Scientist: What surface does this minibinder cover on the DUF1579 domain-containing protein from Kineococcus?

Colleague: A patch of strands and loops, rich in aromatic side chains, with some leucines and acidic residues.

Scientist: Here is the target: MTSFADRAGTWAGQNSFRLLATDEPRPAPASAVLGVQGPLTTLAYAWEHPTDGDQAGSLTVGPGPDDGSAVALWGDSWHQAPEAKVLTGHRDGASVTVGYDYAPGQWRWEITLTATDDGLELRMDNVPLEGDEERYAAMAARLHRT

And the 70-residue starting binder: GVPRPMQRLIYEVLRQDDLDEIASYEAVFSPEQKAFFREARAKVLADPNYELTEPELEVLAVLIRAARAN

Computed backbone of the complex, before any changes:
């Protein structure tokens, strides 16, 4: 059962941003505040877009109706702004992964929050559902406690 | 560089006011690709003389080709 209770607090580090699979990842500062309220984990995060500057987002995650399932509400000042998105997924070890399908039958957007040995990681991935395409990270923020 | 016929198509797509067609393009985009597309459209709509940069055109060409192939 994934718990982030020991990760509550403030976090800072680096995010790597990539728009297309063929782009080189662009590192920039990132930060987050993680909270835990009952069964819910909240993550308020900030990141820097290479040309559009400072951005902020929010992910609230909790258990879903099925054993091991997760549900989340996600919104970000840049990604599909101003739309909020209901995501669904699962918990596995120190990670929770939630997402939704875009380009139906072809692609899934996944957000993974992981309690790492020495920190916290927030990843966002493009995941192919068919064909020979490879998944690729759009964002990978590695954070340390501040 | 992006061929001129593709450049003209990009501007035509971005300048249209058919919101259903805009939504049909966006349906195949990731959240990041939606953000890029929406920002480019907003700039082009706000300034009729706005000139997309070469990097903007290159990304938009990839996105628009992908959307039209679906």
């Amino acid at each position: 059962m994934t718990s982030f209770a020991d990760r509550a607090g403030t976090w800072a580090g680096q995010n790597s941003f990539r728009l297309l699979a063929t782009d080189e990842p662009r590192p920039a500062p990132a930060s987050a505040v993680l909270g835990v309220q009952g069964p819910l984990t909240t993550l308020a995060y900030a990141w820097e877009h290479p040309t559009d500057g400072d951005q902020a987002g929010s992910l609230t995650v909790g258990p879903g109706p099925d054993d091991g399932s997760a549900v989340a509400l996600w919104g970000d000042s840049w990604h599909q702004a101003p739309e909020a998105k209901v995501l669904t997924g699962h918990r596995d070890g120190a990670s929770v992964t939630v997402g939704y399908d875009y380009a139906p039958g072809q692609w899934r957007w996944e957000i993974t929050l992981t309690a790492t040995d020495d920190g916290l990681e927030l990843r966002m991935d493009n995941v192919p559902l068919e064909g020979d395409e490879e998944r690729y990270a759009a964002m990978a923020a590695r954070l340390h406690r501040t | 560089g992006v061929p001129r016929p593709m450049q003209r198509l990009i501007y035509e797509v971005l300048r249209q006011d058919d919101l259903d067609e805009i939504a049909s393009y966006e349906a195949v985009f990731s959240p990041e690709q939606k953000a890029f597309f929406r920002e480019a459209r907003a700039k082009v709509l706000a300034d009729p003389n706005y000139e997309l940069t070469e990097p903007e055109l290159e990304v938009l060409a990839v996105l628009i080709r992908a959307a039209r192939a679906n």

Colleague: The structures and effects I describe are computed predictions, plausible but unverified. Binder helix 3 supplies most of the interface, lying against target Trp78, His79 and Trp109, while helix 4 reaches target Leu19.

Scientist: What's the likely effect of swapping binder arginine 38 to threonine and glutamate 39 to glutamine?

Colleague: Likely a loss in binding. Arg38 forms a salt bridge with target Glu83 and hydrogen bonds to the backbone of Gln80 and Ala81, while Glu39 bonds to target Trp78. The variant has no reliable placement. Threonine is probably too short to replace arginine, though either swap could be responsible.

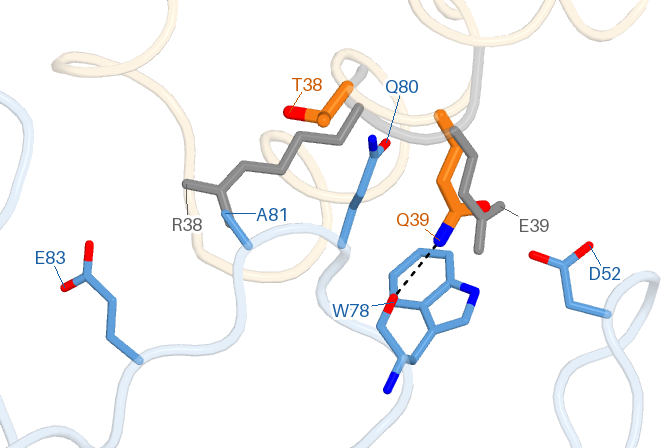
Arginine 38 to threonine and glutamate 39 to glutamine, with old side chains gray, new ones orange, and target residues, including Asp52, Trp78 and Glu83, blue. Dashes in these pictures mark polar contacts in a single prediction; the text counts only contacts that most of the models share.

Scientist: After glutamate 32 to tyrosine and glutamate 39 to leucine, does it bind more or less avidly?

Colleague: Far less avidly, the predictions suggest. Glu32 nestles among target Phe17, Leu19, Trp78, His79 and Trp109, where tyrosine may be too bulky, and leucine cannot keep Glu39's hydrogen bond. Without a trustworthy pose, both explanations are inferences.

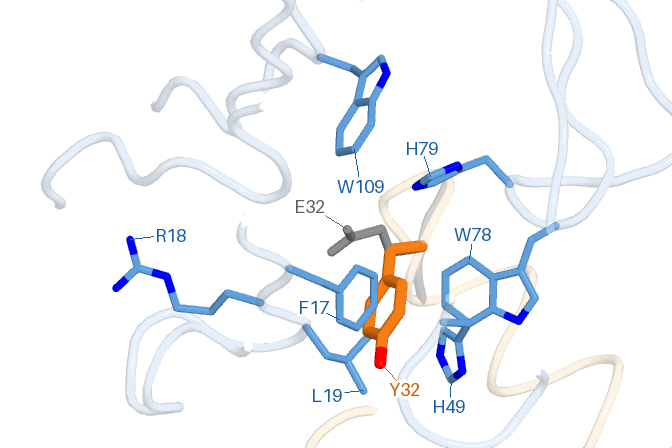
Glutamate 32 to tyrosine, overlaid on the earlier pose beside target Phe17, Trp78 and His79.

Scientist: Glutamate 32 to proline with proline 55 to arginine: good or bad for binding?

Colleague: Bad; predicted binding drops steeply, and no clear arrangement emerges. Position 32 faces that aromatic pocket, whereas Pro55, in helix 4, has no consistent target contact. This pair alone cannot separate their effects.

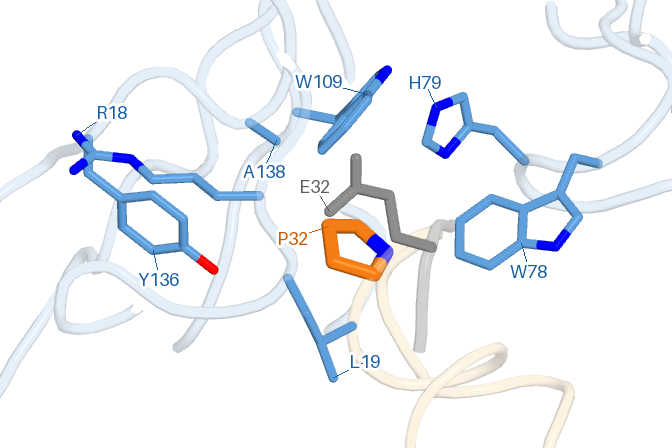
Glutamate 32 to proline, with target Leu19, Trp78 and Trp109.

Scientist: Does the glutamate 32 to arginine variant lose affinity?

Colleague: Yes, a large loss is predicted, with no dependable pose. A long, positively charged side chain probably fits poorly in the mostly nonpolar pocket.

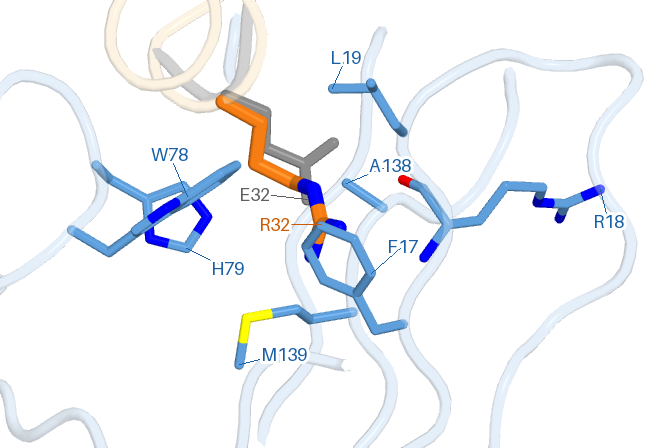
Glutamate 32 to arginine, overlaid on the earlier pose near target Phe17, Leu19 and Trp78.

Scientist: Is binding enhanced by glutamate 32 to proline alone?

Colleague: Yes, greatly, in the prediction, and this becomes the parent sequence, the one we build on. Pro32 keeps most of glutamate's packing, and binder Gln33 gains a hydrogen bond to target Leu19's backbone, though bonds to target Ala103 and Trp78 disappear. Proline plausibly suits the helix's first turn and fills the pocket without burying a charge. That implicates proline 55 to arginine in the earlier pair, for reasons the contacts don't reveal.

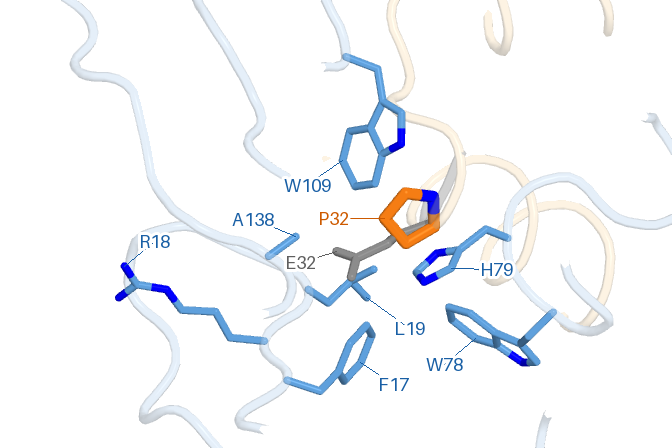
Glutamate 32 to proline among target Phe17, Leu19, Trp78, His79 and Trp109.

Scientist: How does valine 28 to isoleucine with leucine 63 to phenylalanine rank against the parent sequence?

Colleague: Far below it in predicted binding. Val28, in helix 2, grazes the target strands around Ala103 and Gln106, and Leu63 brushes target Leu20. The variant's placement is uncertain, and such light contacts don't explain the drop.

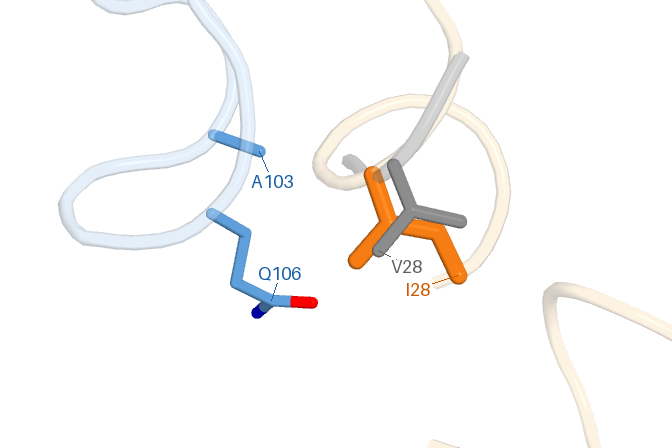
Valine 28 to isoleucine, overlaid on the parent pose beside target Ala103 and Gln106.

Scientist: What should I expect from alanine 27 to phenylalanine and glutamate 39 to tyrosine?

Colleague: An expected heavy loss in binding. Ala27 skims target Tyr102 and Ala103, and Glu39 sits near target Asp52. Either new ring might crowd the interface, but there is no convincing pose to check.

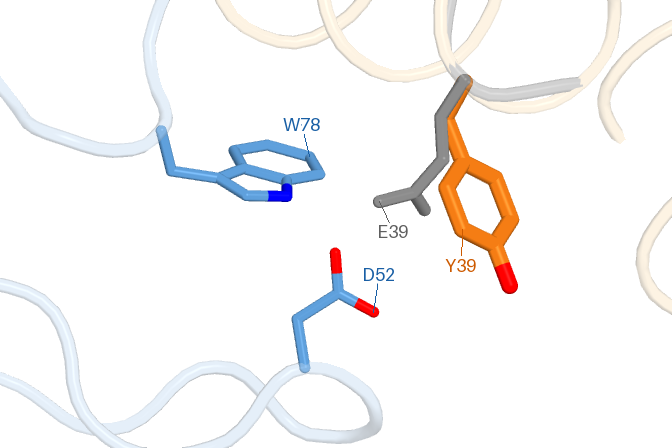
Glutamate 39 to tyrosine, overlaid on the parent pose near target Asp52 and Trp78.

Scientist: With valine 28 to threonine and alanine 35 to glutamate, is binding tighter or weaker?

Colleague: Much weaker, as modelled, with no settled placement. Ala35 rests against target Trp78, where a larger, charged group may be unwelcome. Making position 28 polar could also contribute.

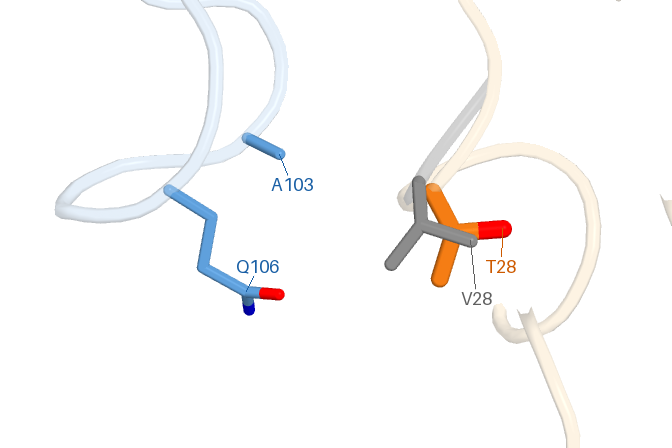
Valine 28 to threonine, overlaid on the parent pose beside target Ala103 and Gln106.

Scientist: Serine 30 to arginine plus alanine 35 to glycine: good idea or bad?

Colleague: Bad; computed binding falls sharply, and the pose is unresolved. Ser30, in the loop before helix 3, tucks against target Tyr102 and Trp109. Arginine may not fit there, while glycine removes the methyl touching target Trp78 and may loosen the helix.

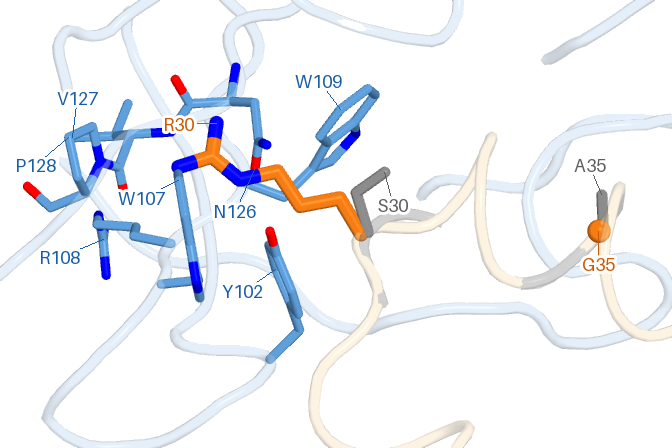
Serine 30 to arginine and alanine 35 to glycine, overlaid on the parent pose with target Tyr102 and Trp109.

Scientist: Does serine 30 to lysine, by itself, cost affinity?

Colleague: Yes, a great deal of predicted affinity. This single swap leaves no reliable pose, suggesting that the space beside target Tyr102 and Trp109 cannot take a long, positive side chain.

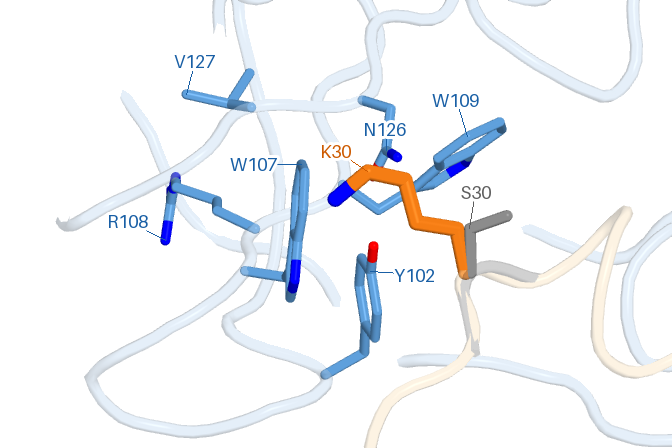
Serine 30 to lysine, overlaid on the parent pose near target Tyr102, Trp107 and Trp109.

Scientist: Do alanine 35 to threonine and glutamate 39 to lysine enhance binding?

Colleague: Yes, modelled binding improves, and both join Pro32 in the parent sequence. Thr35 still touches target Trp78 and adds hydrogen bonds to the backbone of Trp78 and Gln80. Lys39 replaces a like-charge pairing with a salt bridge to target Asp52, and also leans on Trp78. Both look useful, but neither is tested alone.

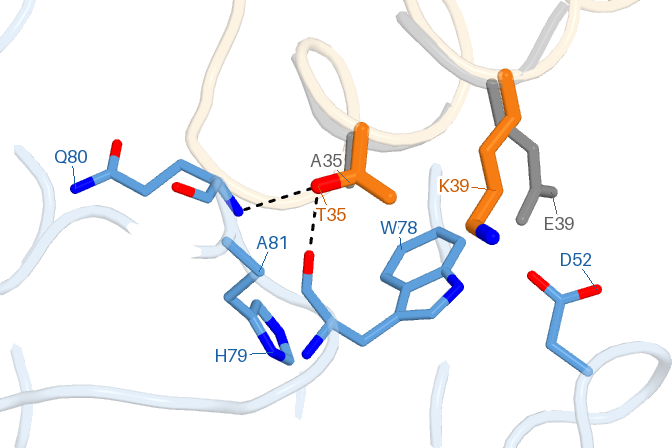
Alanine 35 to threonine and glutamate 39 to lysine, with target Asp52, Trp78 and Gln80.

Scientist: Where does the phenylalanine 29 to methionine variant rank?

Colleague: About level with the parent sequence in predicted binding, so it isn't kept. Either side chain in this loop only grazes target Tyr102, so presumably little is at stake.

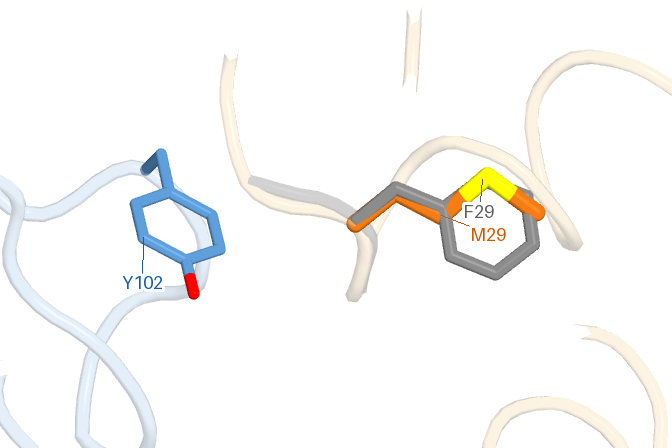
Phenylalanine 29 to methionine beside target Tyr102.

Scientist: What's the likely effect of proline 31 to methionine with lysine 34 to valine?

Colleague: A large predicted loss in binding, with no credible pose. Pro31 fits against target Trp74, His79, Tyr100, Tyr102 and Trp109 and shares a backbone hydrogen bond with Gln80. Lys34 hardly reaches the target, so I suspect the proline swap, though the pair can't establish that.

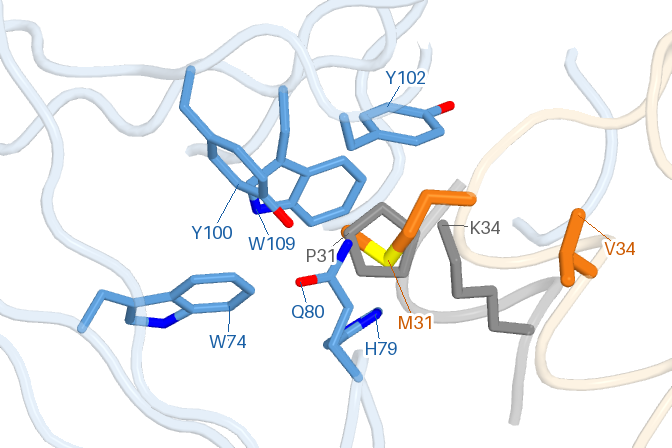
Proline 31 to methionine and lysine 34 to valine, with target Trp74, Gln80 and Tyr100.

Scientist: After leucine 63 to lysine, does it bind more or less avidly?

Colleague: Apparently neither; computed binding looks unchanged, and Leu63 stays. Lysine makes fuller contact with target Leu20, without evident benefit at this seemingly peripheral position.

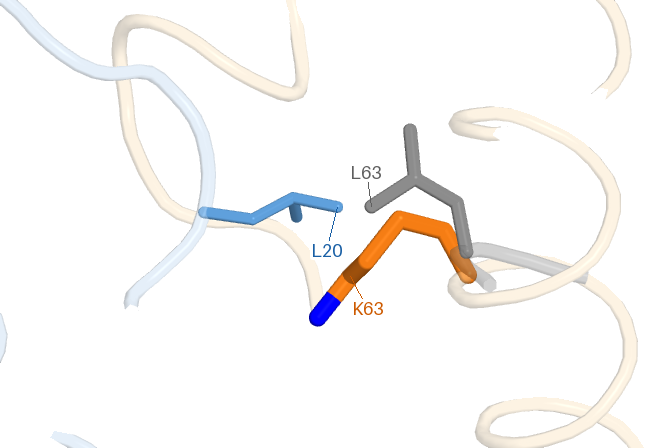
Leucine 63 to lysine beside target Leu20.

Scientist: And valine 59 to tryptophan, good or bad?

Colleague: Bad; binding is predicted to drop. Val59 touches target Leu19, and tryptophan extends that to Phe17 and Leu20, with a hydrogen bond to Asp23. But binder Pro31 loses its contacts with target Trp74 and His79 and its bond to Gln80. The big ring may lever helix 3 out of its seat.

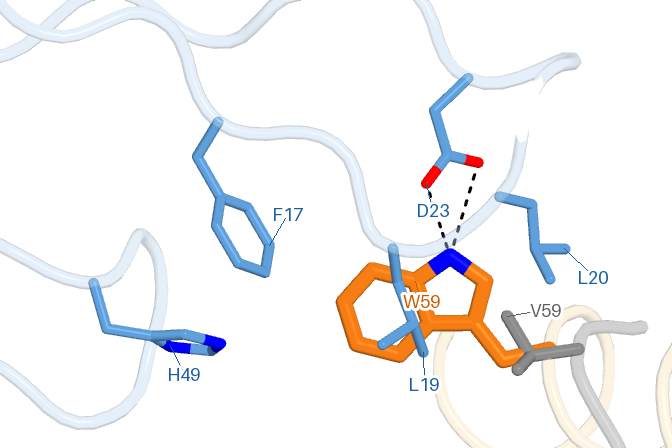
Valine 59 to tryptophan among target Phe17, Leu19, Leu20 and Asp23.

Scientist: Does the proline 32 to phenylalanine variant lose affinity?

Colleague: Yes, the expected loss is large, and placement becomes uncertain. Given tyrosine and arginine too, I infer that the pocket by target Phe17 and Trp78 needs something compact, and that hydrophobicity alone is insufficient.

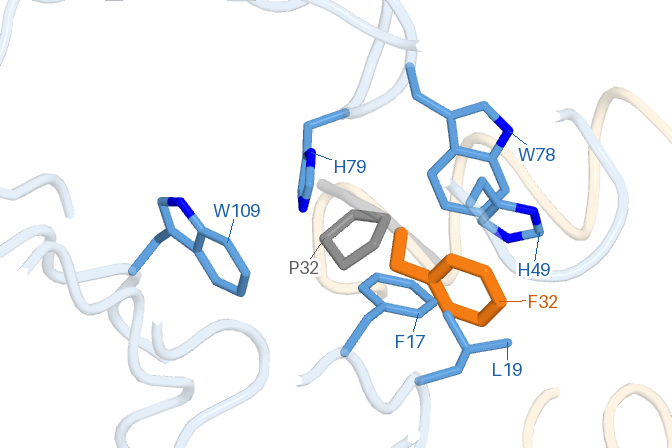
Proline 32 to phenylalanine, overlaid on the parent pose among target Phe17, Trp78 and Trp109.

Scientist: Is binding enhanced by threonine 35 to asparagine?

Colleague: No, it is greatly diminished in the prediction. Asparagine keeps the bond to target Trp78's backbone but loses the packing there and the bond to Gln80. Binder Pro31 again loses contacts with target Trp74 and His79 and its Gln80 bond. Threonine's branched shape probably matters alongside its polarity.

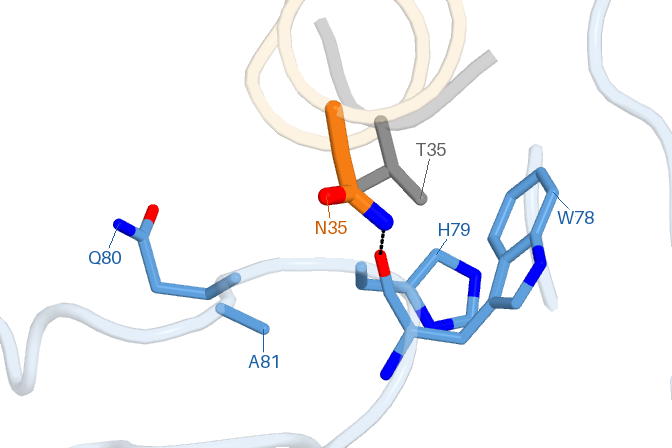
Threonine 35 to asparagine beside target Trp78, His79 and Gln80.

Scientist: How does valine 59 to tyrosine with leucine 63 to phenylalanine rank?

Colleague: Roughly level with the parent sequence in modelled binding, so neither swap is kept. Both rings contact target Leu19 and Leu20, and Tyr59 bonds to target Asp23, but binder Gln33 loses its hydrogen bond to target Tyr136, perhaps offsetting the gains. Tolerance of Phe63 here casts suspicion on its earlier partner, Ile28, although the backgrounds differ.

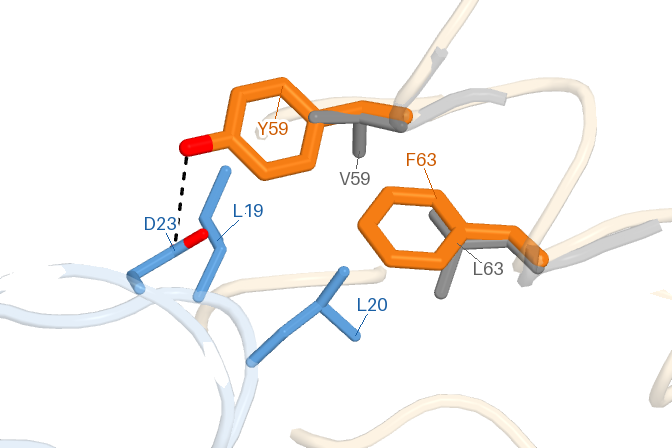
Valine 59 to tyrosine and leucine 63 to phenylalanine, with target Leu19, Leu20 and Asp23.

Scientist: Which variant ranks best overall?

Colleague: The one combining glutamate 32 to proline, alanine 35 to threonine and glutamate 39 to lysine. It ranks far above the start, with a confidently predicted interface: GVPRPMQRLIYEVLRQDDLDEIASYEAVFSPPQKTFFRKARAKVLADPNYELTEPELEVLAVLIRAARAN

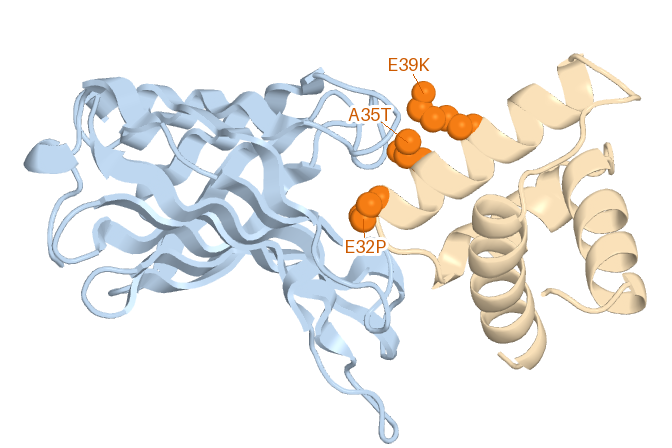
The whole final complex, with the target pale blue, the binder pale orange and side chains differing from the start as orange spheres.

Scientist: So what does this target want from a binder?

Colleague: The predictions favor compact residues against its aromatic patch: binder Ser30, Pro31 and Pro32. Along helix 3, they favor Thr35 packing against target Trp78 while bonding to the loop's backbone, and positive Arg38 and Lys39 facing target Glu83 and Asp52. Binder Gln33, Phe36 and Val59 cover target Leu19.

They disfavor long, positive side chains at binder position 30, bulky ones at 32 and asparagine at 35. Positions 29 and 63 tolerate some change, but extra contact from helix 4 appears not to pay when it unseats Pro31.